Biochemist: Which surface of the target, a FeoA family protein from Eubacteriales, does this 86-residue minibinder cover?

The target: MVGTLVSGMMNEACKFEGTSDCSIKNLSEAEVDVEYTIKAIETDDEEMKSFLFTLGCYEGEKVTVISVLAENYVISVKDARYSIDLELAQAISV

The starting binder: GRRLYYLVRIRLIGKRPYTYEATIYRLVDGRPKYAATVELESKRKLSLEEVARIILGRNMRVPYPPIFTFEYKSKNEIAVEVDFPN

Predicted complex (target, then binder):
Amino acid sequence: MVGTLVSGMMNEACKFEGTSDCSIKNLSEAEVDVEYTIKAIETDDEEMKSFLFTLGCYEGEKVTVISVLAENYVISVKDARYSIDLELAQAISV
Amino acid sequence: GRRLYYLVRIRLIGKRPYTYEATIYRLVDGRPKYAATVELESKRKLSLEEVARIILGRNMRVPYPPIFTFEYKSKNEIAVEVDFPN
């Protein structure tokens, strides 16, 4: 499908990840077991943003997707694991 | 201040150590919307209130501690209001 839009473009920063798409927009695009740094919580839903802050999802915090199952993302932040849905994963910009 | 409302369903799933599975719902237009599931381990037995306070408060970065208000909905469900003072 659209996974080849950057085909043939690779750089040294991607050799550990194996793709020219090393940069991602949000956690829904994250590679499992790769640690990212949260850039922002990108949502117009103020209550969703506040909830993510209660989990510790602040700019500069490290986050890792541990597994993905049926659009549920198990994430690790501040040494705690949370299963969140796609909508919340899409709000976490990395 | 801002007030946020959650419903938390808590189930004991293990005893060595005590392991709680907490399902957190945000209240959107008065209706619960799934937000997250988390496991919490403890060497001692915890009340629903204690579990909810830990999972919703331990990682916050706030200048003043928020005020938690609890309402038990059932043996396994607790409503939580989190009030962030100005």

Structural biologist: A helix bearing the target's F51, T54 and L55, the loop after it with Y58, and a strand with Y82 and S83. All structures and binding effects here are computed, not measured.

Biochemist: Binder R26 forms a salt bridge with target D45 and rests against M48 and F51. Binder N59 touches target L55 and K78, and hydrogen-bonds to Y82 and the L55 backbone. What happens to binding with R26E+N59Q?

Structural biologist: It probably deteriorates sharply, and no reliable complex emerges. Glutamate may repel D45, and the longer glutamine may overshoot its partners, but the effects are inseparable here.

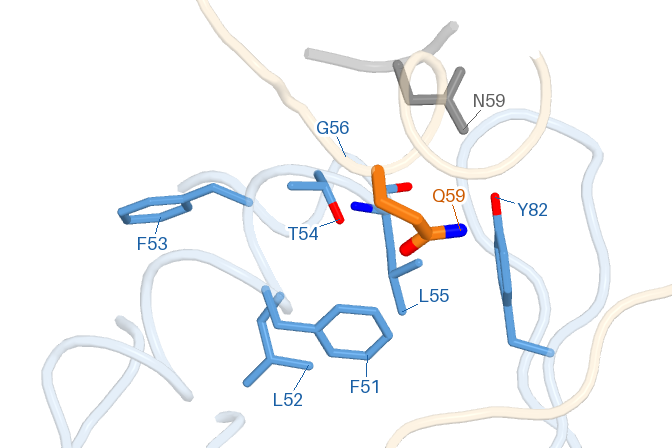
N59Q overlaid on the earlier pose near target T54, L55 and Y82, with the old side chain gray, the new orange and target residues blue. These views use one predicted model apiece and draw its polar contacts as dashes; the text follows the consensus of the predictions, so the two can differ.

Biochemist: Binder L4 lies against target S50, and binder I55 grazes T54. Does L4N+I55L gain or lose affinity?

Structural biologist: It is predicted to lose a great deal, with no dependable docking. Asparagine may weaken the packing at S50, or leucine may disturb the binder's helix.

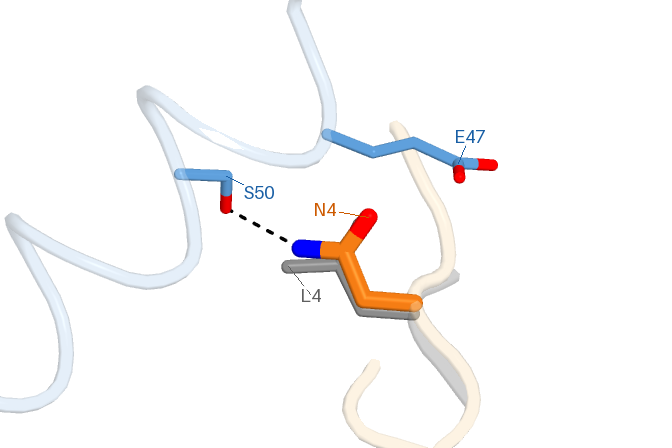
L4N beside target E47 and S50.

Biochemist: Binder K33 pairs with target E87. Is K33Q better, worse or the same?

Structural biologist: Far worse, by prediction. Glutamine finds no lasting partner, and binder N59 loses L55 and K78, despite new backbone bonds elsewhere. The positive charge probably helps position the binder.

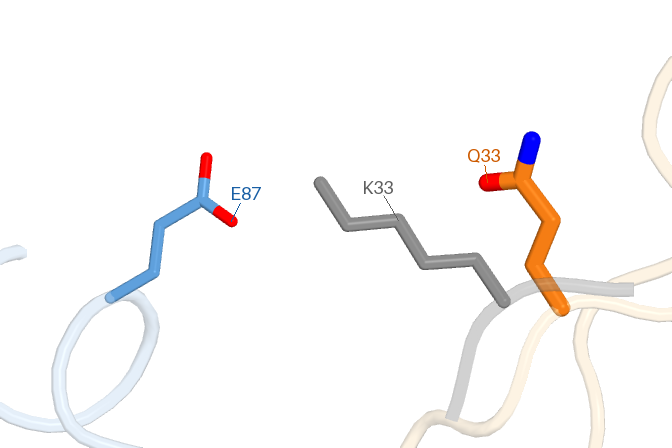
K33Q near target E87.

Biochemist: Y5, on the binder's first strand, has no consistent target contact. How does Y5W affect recognition?

Structural biologist: Predicted recognition suffers. Tryptophan makes no consistent contact either, so the interface offers no explanation.

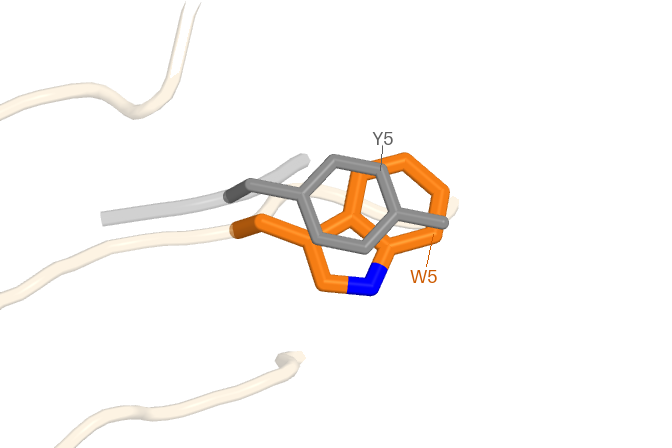
Y5W, with no target residue close enough to draw.

Biochemist: Binder L27 brushes target E47, and binder A36 sits against F51. Would you estimate that L27Q+A36F improves, impairs or maintains binding?

Structural biologist: It likely impairs it severely, leaving the placement uncertain. Phenylalanine may be too bulky beside F51, though L27Q could contribute.

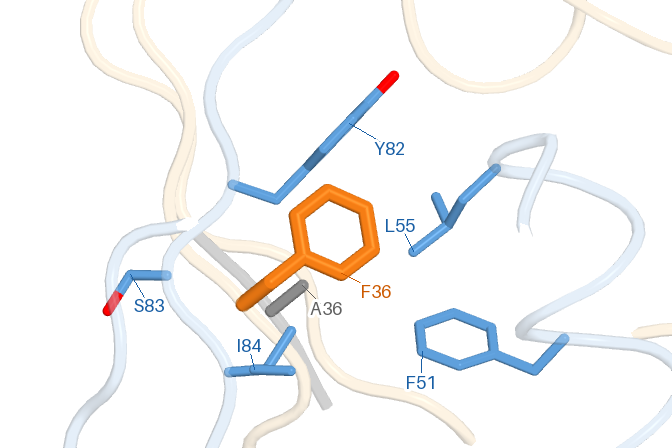
A36F among target F51, L55, Y82 and I84.

Biochemist: Binder R61 lies against target Y58, bonds to it through the backbone, and pairs with E61. Is R61F enhancing, neutral or detrimental?

Structural biologist: Strongly detrimental in the prediction, with no convincing complex. A ring could still meet Y58 but cannot form the salt bridge, which may be the cost.

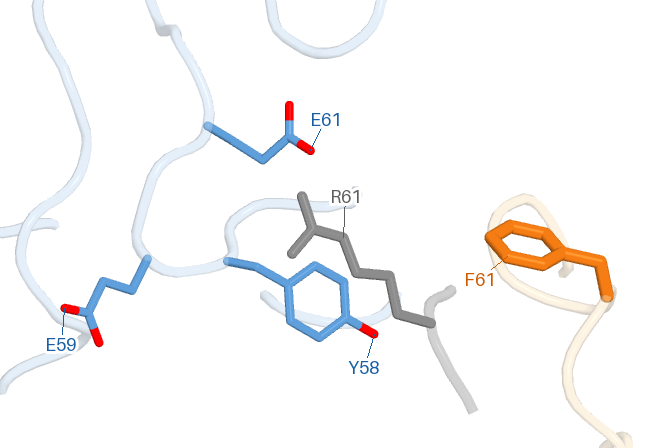
R61F overlaid on the earlier pose near target Y58, E59 and E61.

Biochemist: V38, on the binder's third strand, touches target Y82. What happens with V38A?

Structural biologist: Binding probably improves, making this the running best. Alanine keeps the Y82 contact, and its smaller size may let the strands settle together more easily.

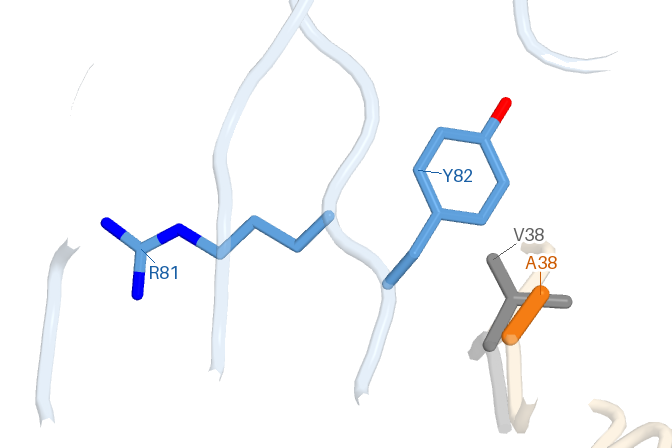
V38A beside target R81 and Y82.

Biochemist: M60, in a binder loop, rests against target T54. Does M60S gain or lose affinity against the running best?

Structural biologist: It loses predicted affinity. Serine hydrogen-bonds to target Y58 instead, while contacts shift and binder K33 loses E87. The new polar bonds apparently do not compensate for methionine's packing.

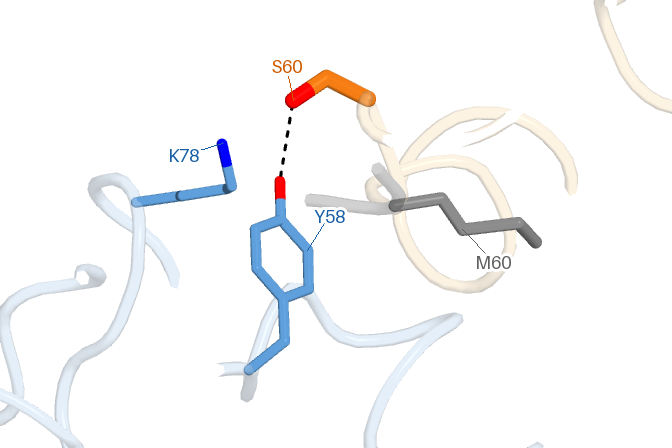
M60S near target Y58 and K78, with the old binder overlaid on the new pose.

Biochemist: Binder R2 hydrogen-bonds to target S50 and the E46 backbone. Is R2E better, worse or the same?

Structural biologist: Worse, as modelled. Only the S50 bond survives, and a negative charge probably sits poorly near target E46 and E47.

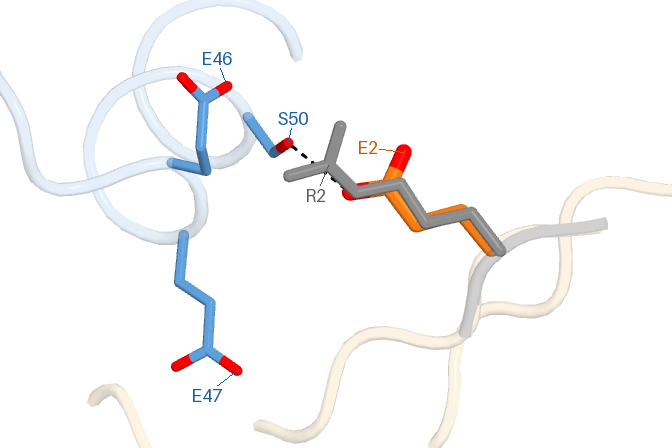
R2E near target E46, E47 and S50.

Biochemist: Binder T37 pairs backbone to backbone with target S83, and binder L56 skims F51 and T54. How does T37I+L56F affect recognition?

Structural biologist: Predicted recognition improves, and both mutations join V38A in the running best. I37 keeps the backbone bond, and F56 settles against T54. Binder Y6 gains a hydrogen bond to T54, and binder R26 switches from D45 to E47. Isoleucine suits strands and phenylalanine offers more surface, so either could help.

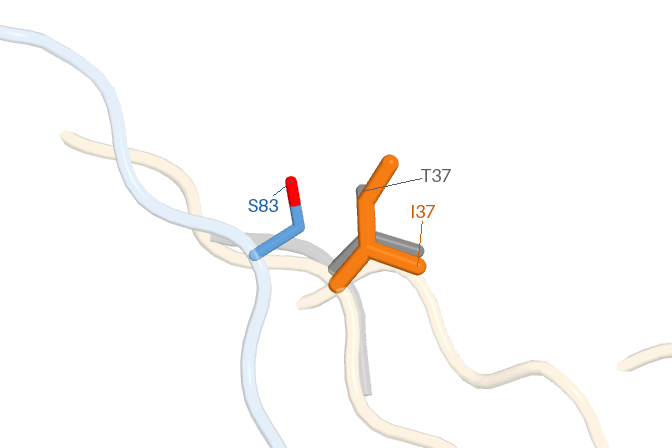
T37I beside target S83.

Biochemist: Binder A35 lightly touches target F51 and L88, as binder I55 does T54 and Y82. Your estimate for A35P+I55L?

Structural biologist: It likely impairs binding badly, and the docking becomes unreliable. Proline lacks a backbone NH and may distort the strand, but I55L has now appeared twice in poor mutants.

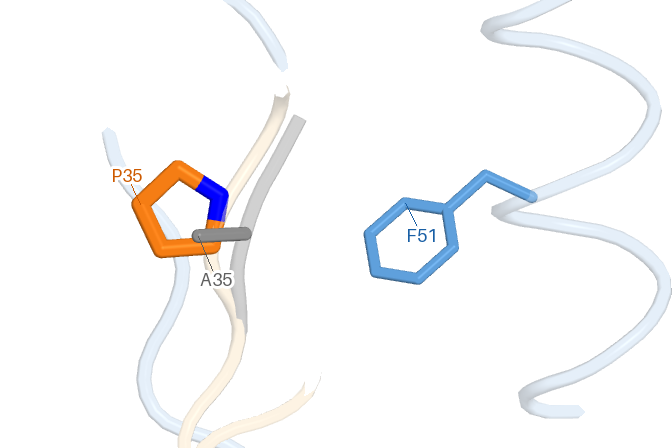
A35P near target F51.

Biochemist: Binder V28 contacts target E47, and binder A38 contacts Y82. How would you classify V28Y+A38V?

Structural biologist: Strongly detrimental to predicted affinity. Y28 loses its hold on E47, while V38 still meets Y82. Returning to valine undoes an earlier gain, though tyrosine may add to the loss.

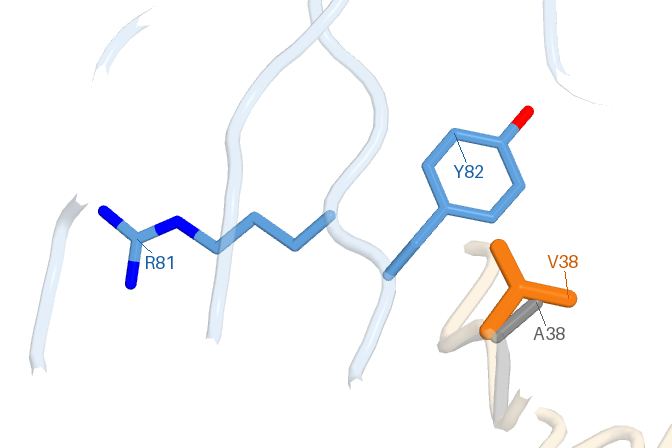
A38V beside target R81 and Y82.

Biochemist: Binder R2 now only brushes target E46 and E47, and binder I37 bonds to the S83 backbone. What happens with R2Y+I37Y?

Structural biologist: Binding probably deteriorates greatly. Y2 grazes S50, and Y37 keeps the bond and adds packing against S83, but binder Y6 loses T54 and R26 returns to D45. Either ring may shift the binder.

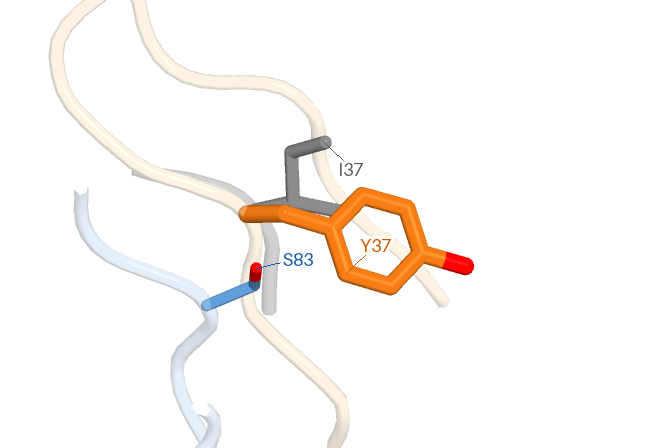
I37Y beside target S83.

Biochemist: Binder A38 meets target Y82, while binder R61 touches Y58 and bonds to the E59 backbone. Does A38D+R61K gain or lose affinity?

Structural biologist: It is expected to lose heavily. Both ring contacts persist, but the E59 bond goes, as does binder R26's bridge to E47. Burying aspartate against Y82 may be costly, and lysine has fewer hydrogen-bond donors than arginine.

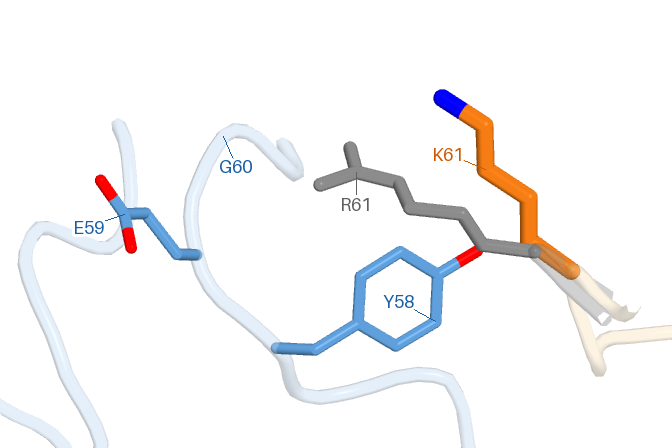
R61K near target Y58, E59 and G60.

Biochemist: Binder F56 rests against target T54, and binder V62 against F53. Is F56L+V62E better, worse or the same?

Structural biologist: Better, by prediction, so it becomes the running best. The restored L56 only skims T54, and E62 has no lasting partner. However, binder I24 regains F51, and binder N59 bonds to Y58 and the T54 backbone. The benefit may be indirect, through a resettled loop, and neither mutation can take sole credit.

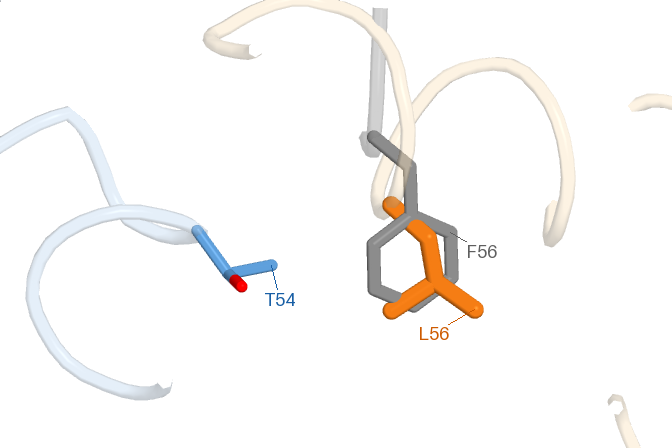
F56L beside target T54.

Biochemist: Binder A35 grazes target F51 and L88, and binder R58 hydrogen-bonds to Y82. How does A35K+R58K affect recognition?

Structural biologist: Predicted recognition looks essentially the same, so the running best stands. K35 makes only light contacts. K58 engages target T54, L55, G56, Y58 and K78, but binder A36 and N59 lose L55, so gains and losses may cancel.

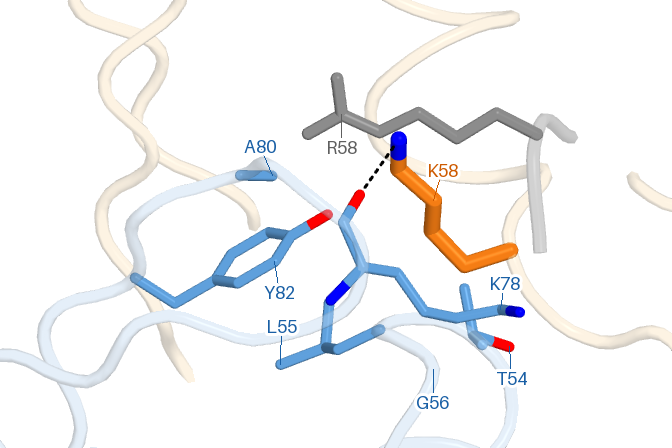
R58K among target T54, L55, G56, K78 and Y82.

Biochemist: Binder Y34 hydrogen-bonds to target D45 and nestles among E47, M48, F51 and L88, which last two binder A35 also brushes. Your estimate for Y34L+A35P?

Structural biologist: It likely impairs binding severely, with no trustworthy placement. Leucine gives up the ring and hydroxyl, and proline may again distort the strand.

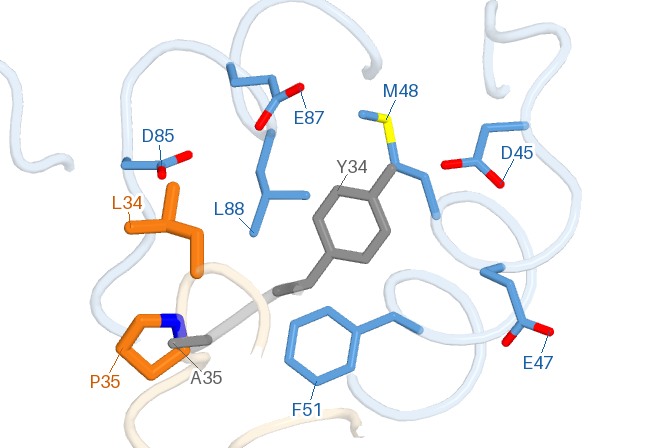
Y34L+A35P overlaid on the earlier pose near target D45, M48, F51 and L88.

Biochemist: Which design is best overall?

Structural biologist: The one carrying T37I+V38A+V62E, with position 56 back to leucine. It is predicted to bind far better than the start, with a confidently modelled interface.

Its sequence: GRRLYYLVRIRLIGKRPYTYEATIYRLVDGRPKYAAIAELESKRKLSLEEVARIILGRNMREPYPPIFTFEYKSKNEIAVEVDFPN

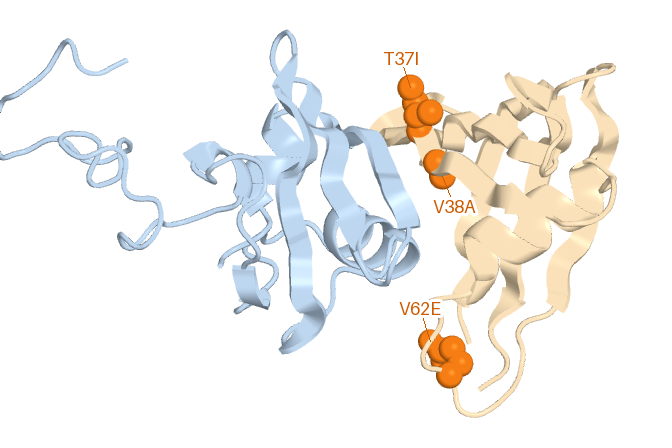
The final complex, with the target pale blue, the binder pale orange and side chains that differ from the start as orange spheres.

Biochemist: What does this target want from a binder?

Structural biologist: The predictions favor covering target F51 with aromatic and nonpolar side chains, here binder Y6, I24, Y34 and a small A36. They favor a strand that pairs with target S83 at binder position 37, followed by alanine against Y82.

Around that core, they favor positive side chains facing acidic ones: binder R26 at target E47, K33 at D45 and R61 at E61. Binder N59 supplies hydrogen bonds to target T54, Y58, K78 and Y82, and either arginine or lysine seems workable at binder 58.

On single-mutation evidence, avoid removing the charge at binder 33 or 61, reversing it at 2, or introducing valine at 38, serine at 60 or tryptophan at 5. Proline at 35, leucine at 55 and large rings at 28, 36 or 37 also look unfavorable, though each appears only alongside another mutation.